The target is dTTP/UTP pyrophosphatase from Staphylococcaceae.

Target sequence: MKLILGSQSPRRRTLLSQAGLDYEIQIPDADEKQITSSDPETKVIETARLKSSVLKIDDDAVLLTCDTVVSHNNVIYEKPDTVDDARQMIRTLSGSTHEVYSGVILKSRDFEEIIMDRTEVTFFELSDEEIEAYIHTDEPYDKAGGYGIQSFGAVFVKEIKGDYNTVMGLPLSKVYRALKKYNL

Starting binder, a 68-residue minibinder: QELELTDRQRRIAEAFGALYKFFRDEFESEEEFLEKSFESYAKFFRRQGYSEEEAEAMARRLLKELLQ

Modelled complex:
Amino acid sequence: MKLILGSQSPRRRTLLSQAGLDYEIQIPDADEKQITSSDPETKVIETARLKSSVLKIDDDAVLLTCDTVVSHNNVIYEKPDTVDDARQMIRTLSGSTHEVYSGVILKSRDFEEIIMDRTEVTFFELSDEEIEAYIHTDEPYDKAGGYGIQSFGAVFVKEIKGDYNTVMGLPLSKVYRALKKYNL
Amino acid sequence: QELELTDRQRRIAEAFGALYKFFRDEFESEEEFLEKSFESYAKFFRRQGYSEEEAEAMARRLLKELLQ
Repeated sequence: MKLILGSQSPRRRTLLSQAGLDYEIQIPDADEKQITSSDPETKVIETARLKSSVLKIDDDAVLLTCDTVVSHNNVIYEKPDTVDDARQMIRTLSGSTHEVYSGVILKSRDFEEIIMDRTEVTFFELSDEEIEAYIHTDEPYDKAGGYGIQSFGAVFVKEIKGDYNTVMGLPLSKVYRALKKYNL
Repeated sequence: QELELTDRQRRIAEAFGALYKFFRDEFESEEEFLEKSFESYAKFFRRQGYSEEEAEAMARRLLKELLQ
């Protein structure tokens, strides 16, 4: 069995490589706007499944697709499109606790397995100057909620309750254990 | 011609500087650090309504200060 990563995310590549996994990359060309659920768990699972559905699965492969969203006060935050979007996302998350959901689909010719994880993240209260500096870096624009926990955004985080890797975009430990069942 | 920063612009530039200095060693190279820092400063000034040339000039001055 070979592993196919169906993602463009550099962070997911980094995480799989850190776990010592070998994989090939395929980039799904899916219209994620088709997924309109207001439930973050359903949202990430359906989005990951949509990505999986647009990729071809070889007979001897396991395809991994993933999606990540931020949820706060019953609002789902995906990647910001503009600096103004990023500003509003970070302002909303400032001084509060939000949830990060990552959903994974493992799919072969013969099976589909769903992996989902939810992690709570608490931000310090951020000054306007901190927010303005951050949103003018490159970091927000490929990340749910407009922030990344690994680099510049690390200094916003007061506390995590759950899995750090889920916040980076992949529930790595659950994925690793699931892949062991398929000799990966 | 030298452009003066407002108090708010200076505070934001200081926040930029603190952020980039703290993570300096996380960049793959000094060249990447300098490029990303410059682009962030220049992007901020372009959104403030400065011309491309003005934004780049201000970014270069702030990058020089950052390297002190």

All structures and binding effects described here were computed, not measured.

### Trial 1: p.Ser40Gln

Binding after p.Ser40Gln was predicted to be weaker than in the baseline, which at this point was the starting design. Ser40 sits on the binder's helix 2, where its small side chain hydrogen-bonded to the backbone of the target's His136. With Gln40, the model could not settle on a reliable placement for the binder, so no replacement contact can be described. Gln is also polar and can hydrogen-bond, so the likelier problem is its greater length at a spot that held a small residue. Ser40 was kept.

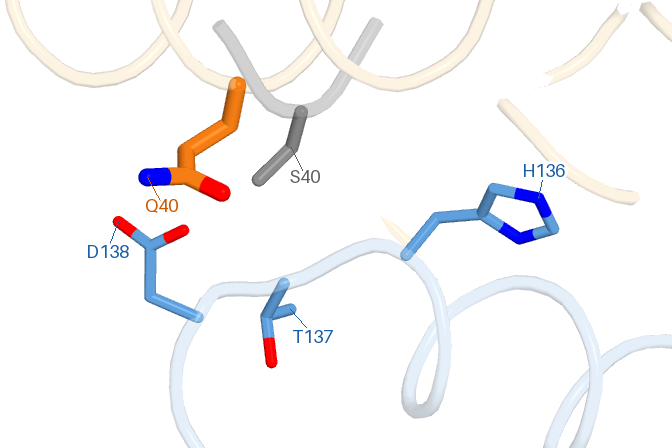
Close-up of p.Ser40Gln, with the old side chain in gray, the new one in orange and the target's His136, Thr137 and Asp138 in blue. In every panel, a dashed line is a polar contact in that particular model; some don't hold up in repeat predictions, and the text doesn't count them.

### Trial 2: p.Lys43Glu

p.Lys43Glu on the target: probable impairment, according to the prediction. Lys43, also on helix 2, lay against the target's His136 in the baseline. The Glu43 variant gave no dependable pose. The mutation swapped a positive charge for a negative one, and the target surface nearby carries acids such as Asp84 and Asp138, so charge repulsion may have contributed. The baseline kept Lys43.

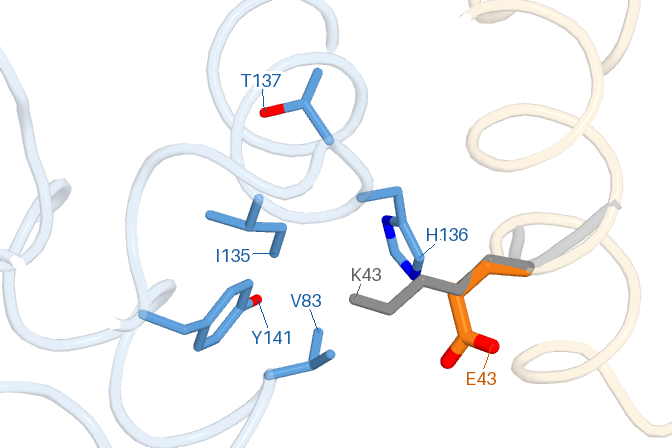
Close-up of p.Lys43Glu, the variant laid onto the earlier design's pose, with the target's Val83, Ile135, His136, Thr137 and Tyr141.

### Trial 3: p.Ala15Val

Our model estimated that p.Ala15Val boosted binding. Position 15 is on the binder's helix 1. Ala15 had touched only the target's Glu129, whereas Val15 was modelled against Glu129, Glu130 and Ala133. Nearby, the binder's Ile12 also gained contact with Ala133. There were losses further along: Phe22 no longer reached the target's Val155, nor Phe27 its Phe152. A plausible reading is that the slightly larger, nonpolar Val covered more of the target's helix than Ala could. The mutation was carried forward, and the design with Val15 became the baseline.

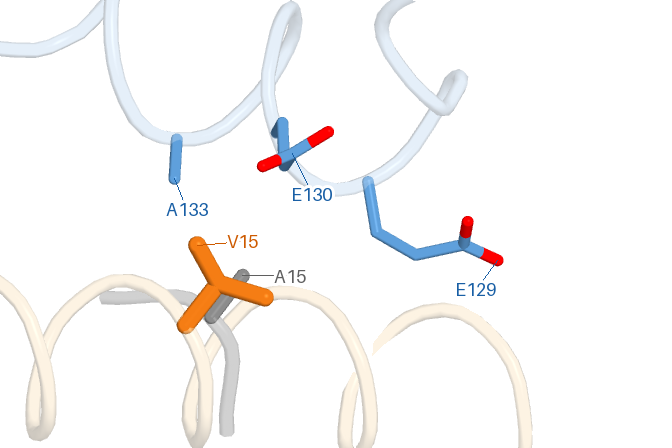
Close-up of p.Ala15Val, with the target's Glu129, Glu130 and Ala133.

### Trial 4: p.Glu26Arg

With p.Glu26Arg, the overall complex was predicted to be much more loosely bound. Glu26 lies on helix 1, and in the baseline it hydrogen-bonded to Ser151, in a loop of the target. Once Arg26 was in place, the model offered no trustworthy arrangement of the two proteins. The mutation removed the acidic group that made this bond and put a longer, positively charged side chain in its place, which probably could not do the same job. Glu26 stayed.

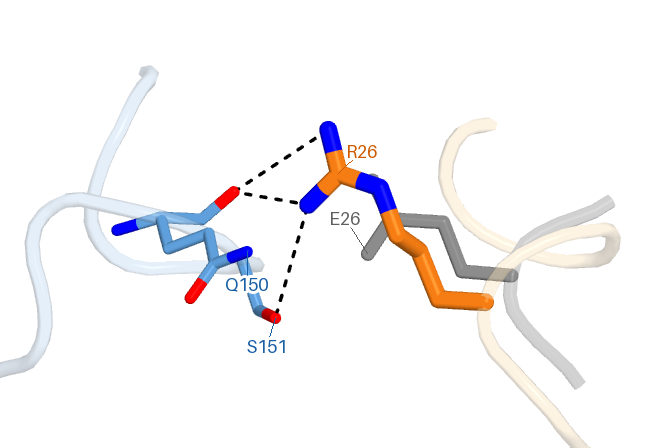
Close-up of p.Glu26Arg, with the target's Gln150 and Ser151.

### Trial 5: p.Phe23Leu

The verdict for p.Phe23Leu, as predicted, was strongly destabilizing for binding. Phe23 is on helix 1, and its ring nestled against the target's Ser151, Phe152 and Val155. Leu23 is also nonpolar, yet the variant's pose could not be trusted. Since greasiness was kept, the loss may come from giving up the broad aromatic ring, which had covered three target residues at once. The baseline was unchanged.

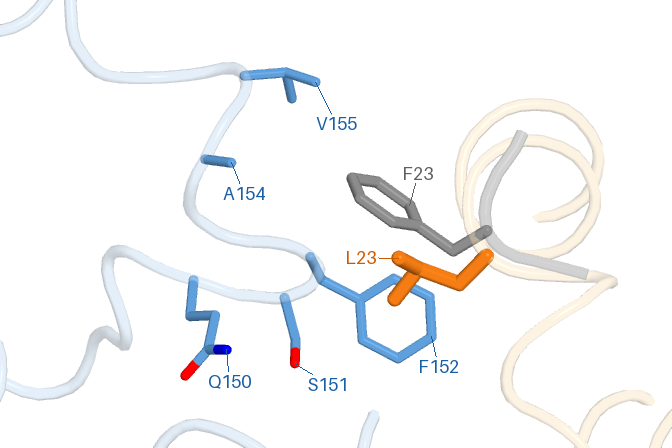
Close-up of p.Phe23Leu, with the target's Gln150, Ser151, Phe152, Ala154 and Val155.

### Trial 6: p.Ile12Phe

After p.Ile12Phe, the predicted affinity for the target was much lower. Ile12, on helix 1, rested against the target's Glu129, Glu132 and Ala133 in the baseline. With Phe12, no convincing pose emerged. Phe is nonpolar like Ile, so the change in shape, from a compact branched side chain to a flat ring, is the more likely culprit. Ile12 was retained.

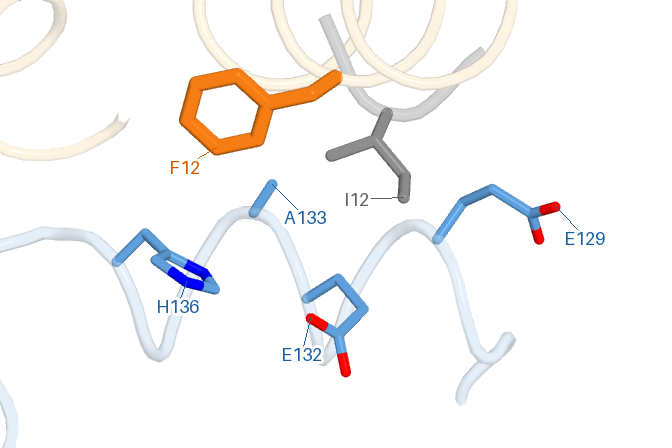
Close-up of p.Ile12Phe, with the target's Glu129, Glu132, Ala133 and His136.

### Trial 7: p.Lys36Arg

Binding after p.Lys36Arg was predicted to be far weaker. Lys36, on helix 2, formed a salt bridge with the target's Asp138. Arg carries the same positive charge and could in principle pair with the same acid, but the model found no firm pose for the variant. Charge therefore does not explain the result, and neither do the contacts; Arg's bulkier end group is one possible cause. Lys36 remained in the baseline.

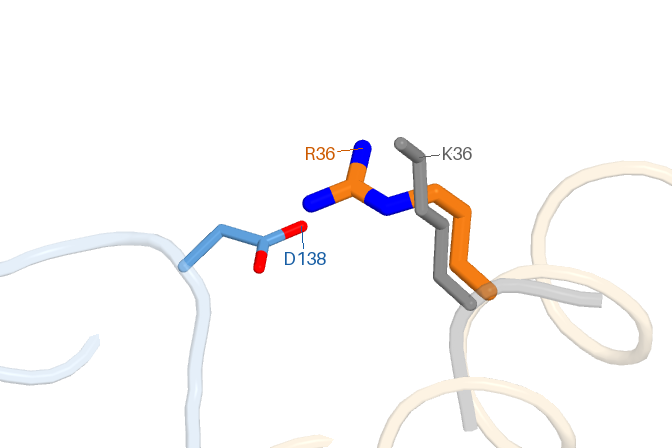
Close-up of p.Lys36Arg, with the target's Asp138.

### Trial 8: p.Arg11His

p.Arg11His on the target: probable impairment, and a large one by prediction. Arg11, on helix 1, both lay against the target's Glu129 and formed a salt bridge with it. The His11 variant was left without a reliable pose. His is shorter than Arg and mostly uncharged at neutral pH, so it was probably a poor partner for this acid. The mutation was dropped.

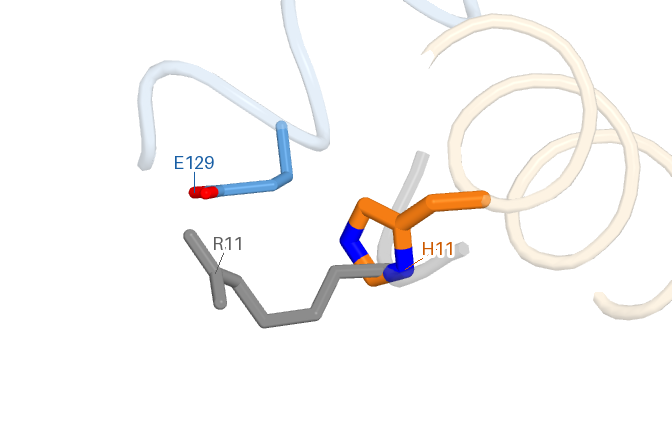
Close-up of p.Arg11His, with the target's Glu129.

### Trial 9: p.Arg8Ile

Our model estimated that p.Arg8Ile greatly diminished binding. Arg8, near the start of helix 1, formed a salt bridge with the target's Asp128 in the baseline. Ile8 has no charge with which to replace it, and the variant's position on the target was uncertain. Losing the charge pair beside a cluster of target acids is the simplest explanation. Arg8 was kept.

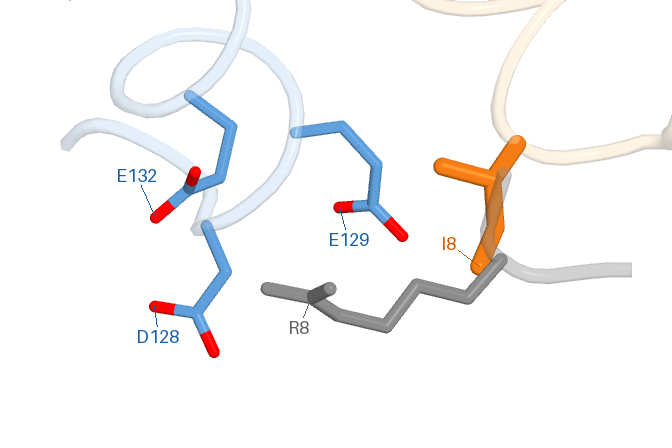
Close-up of p.Arg8Ile, with the target's Asp128, Glu129 and Glu132.

### Trial 10: p.Ile12Tyr

With p.Ile12Tyr, the overall complex was predicted to be much more loosely bound. This was a second mutation at position 12, where Ile12 still covered the target's Glu129, Glu132 and Ala133. Tyr12, like Phe12 before it, yielded no pose worth relying on. Both put an aromatic ring where a compact aliphatic side chain had been, and that may be what this spot does not accommodate. The baseline held.

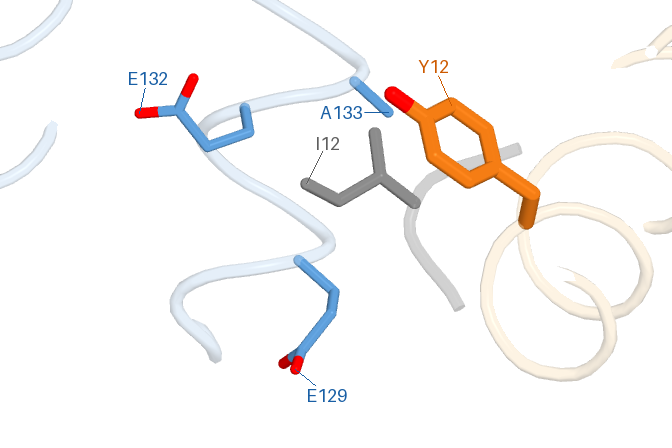
Close-up of p.Ile12Tyr, the variant laid onto the earlier design's pose, with the target's Glu129, Glu132 and Ala133.

### Trial 11: p.Phe44Gln

The verdict for p.Phe44Gln, as predicted, was strongly destabilizing for binding. Phe44, on helix 2, lay against the target's His136. With Gln44 the model lost confidence in how the partners fit together. Gln is polar and has no ring, so it probably made a weaker partner for the His side chain. Phe44 stayed in the baseline.

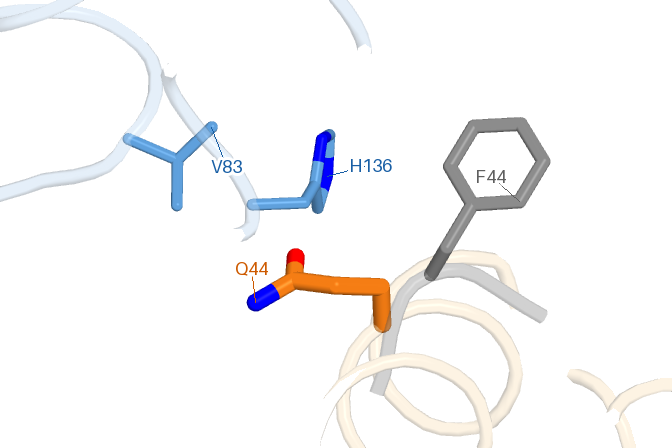
Close-up of p.Phe44Gln, the variant laid onto the earlier design's pose, with the target's Val83 and His136.

### Trial 12: p.Glu26Thr

After p.Glu26Thr, the predicted affinity for the target was much lower. As in the earlier trial at this position, what was at stake was Glu26's hydrogen bond to the target's Ser151. Thr can hydrogen-bond too, but it is shorter and uncharged, and no clear pose resulted. Arg26 and Thr26 both lack the acidic group of Glu, which may be what the position needs. Glu26 was kept again.

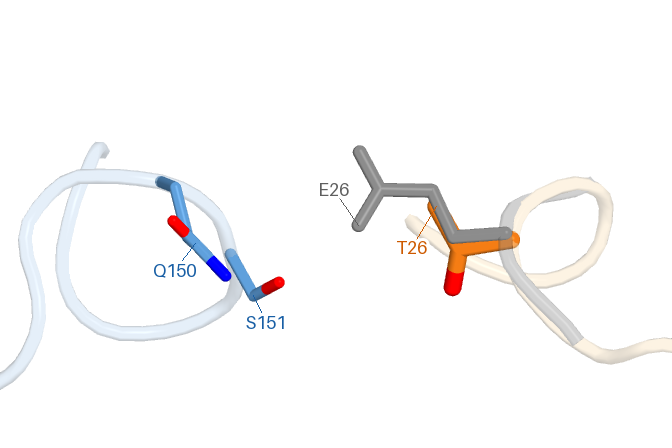
Close-up of p.Glu26Thr, with the target's Gln150 and Ser151.

### Trial 13: p.Ile12His

Binding after p.Ile12His was predicted to be far weaker. The baseline's Ile12 had the same three target neighbors as before: Glu129, Glu132 and Ala133. His12 left the binder without a well-defined placement. His is polar as well as aromatic, but the feature it shares with Phe12 and Tyr12 is the ring, so shape remains the common explanation. Ile12 was retained.

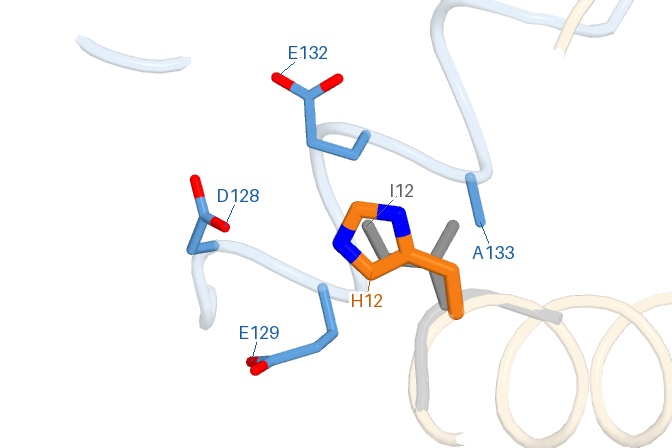
Close-up of p.Ile12His, the variant laid onto the earlier design's pose, with the target's Asp128, Glu129, Glu132 and Ala133.

### Trial 14: p.Arg8Asn

p.Arg8Asn on the target: probable impairment, again predicted to be large. The mutation removed the same Arg8 salt bridge with the target's Asp128. Asn8 is polar but neutral, and its pose was not dependable. Because nonpolar Ile8 and polar Asn8 both did badly, the missing positive charge is the likeliest shared cause. The baseline still carried Arg8.

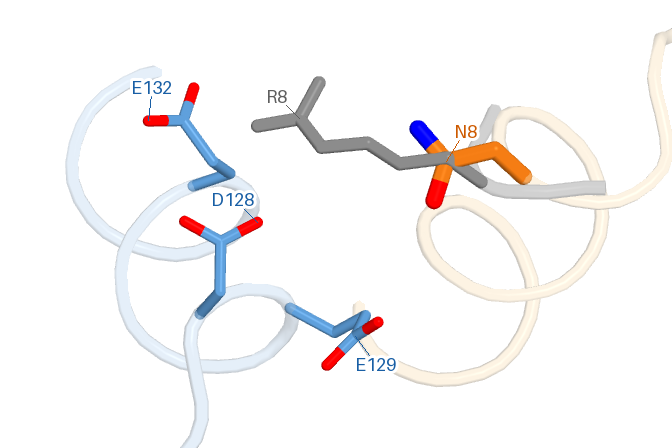
Close-up of p.Arg8Asn, the variant laid onto the earlier design's pose, with the target's Asp128, Glu129 and Glu132.

### Trial 15: p.Phe16Ile

Our model estimated that p.Phe16Ile greatly boosted binding. Phe16, on helix 1, had touched the target's Ala133 and His136; Ile16 kept only Ala133. Other contacts thinned as well: Arg11 no longer lay against Glu129 though their salt bridge remained, Val15 lost Glu130, and Arg47 lost His136. The contact changes therefore do not explain the gain. Perhaps the smaller side chain relieved crowding between the helices and the target. The mutation was carried forward.

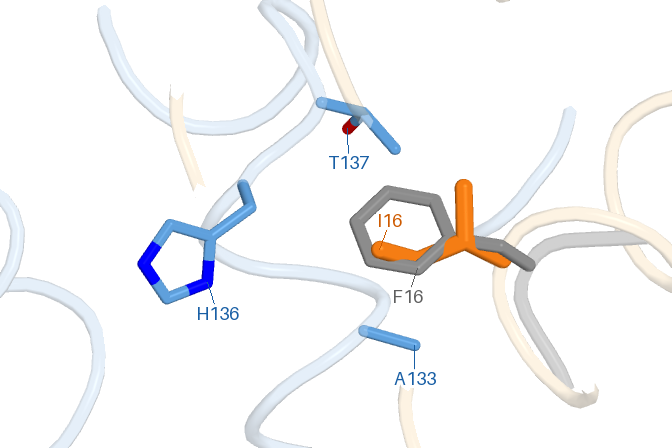
Close-up of p.Phe16Ile, with the target's Ala133, His136 and Thr137.

### The final design

The best design overall was the last baseline, carrying p.Ala15Val plus p.Phe16Ile, and it was predicted to bind far better than the start.

Final binder sequence: QELELTDRQRRIAEVIGALYKFFRDEFESEEEFLEKSFESYAKFFRRQGYSEEEAEAMARRLLKELLQ

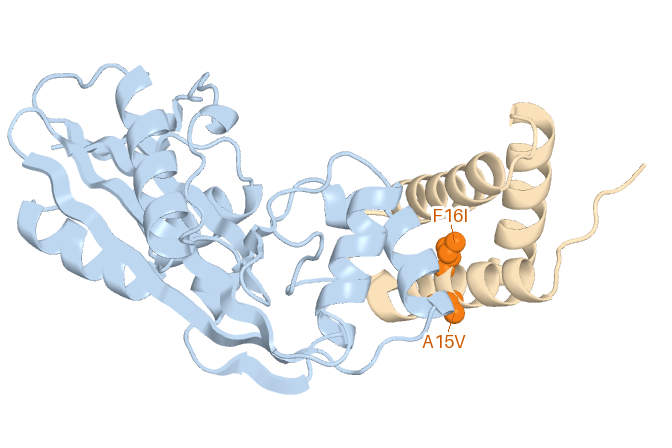
The whole final complex, with the target in pale blue, the binder in pale orange and the side chains that differ from the start as orange spheres.

### What this target wants from a binder

The predictions favor a helix 1 that sets compact aliphatic side chains against the target's Ala133: Ile12, Val15 and Ile16. At position 12, all three aromatic replacements fared badly. At 15, Val was preferred to Ala; at 16, Ile was preferred to Phe, for reasons the contacts leave open.

Around that patch, the target's acids call for positive charge. Arg8 faces Asp128 and Arg11 faces Glu129, and the uncharged or mostly uncharged substitutes did poorly. Lys36 faces Asp138, where even Arg was a poor substitute, so matching the charge may not be enough. An acid at position 43 is best avoided.

Aromatic side chains suit other places: Phe23 against Ser151, Phe152 and Val155, and Phe44 against His136. Ser40 should stay small and polar, and Glu26 acidic, although its bond to Ser151 does not appear in the final model. Leu19, Tyr20 and Arg47 also touch the target, but no trial tested them, so their importance remains open.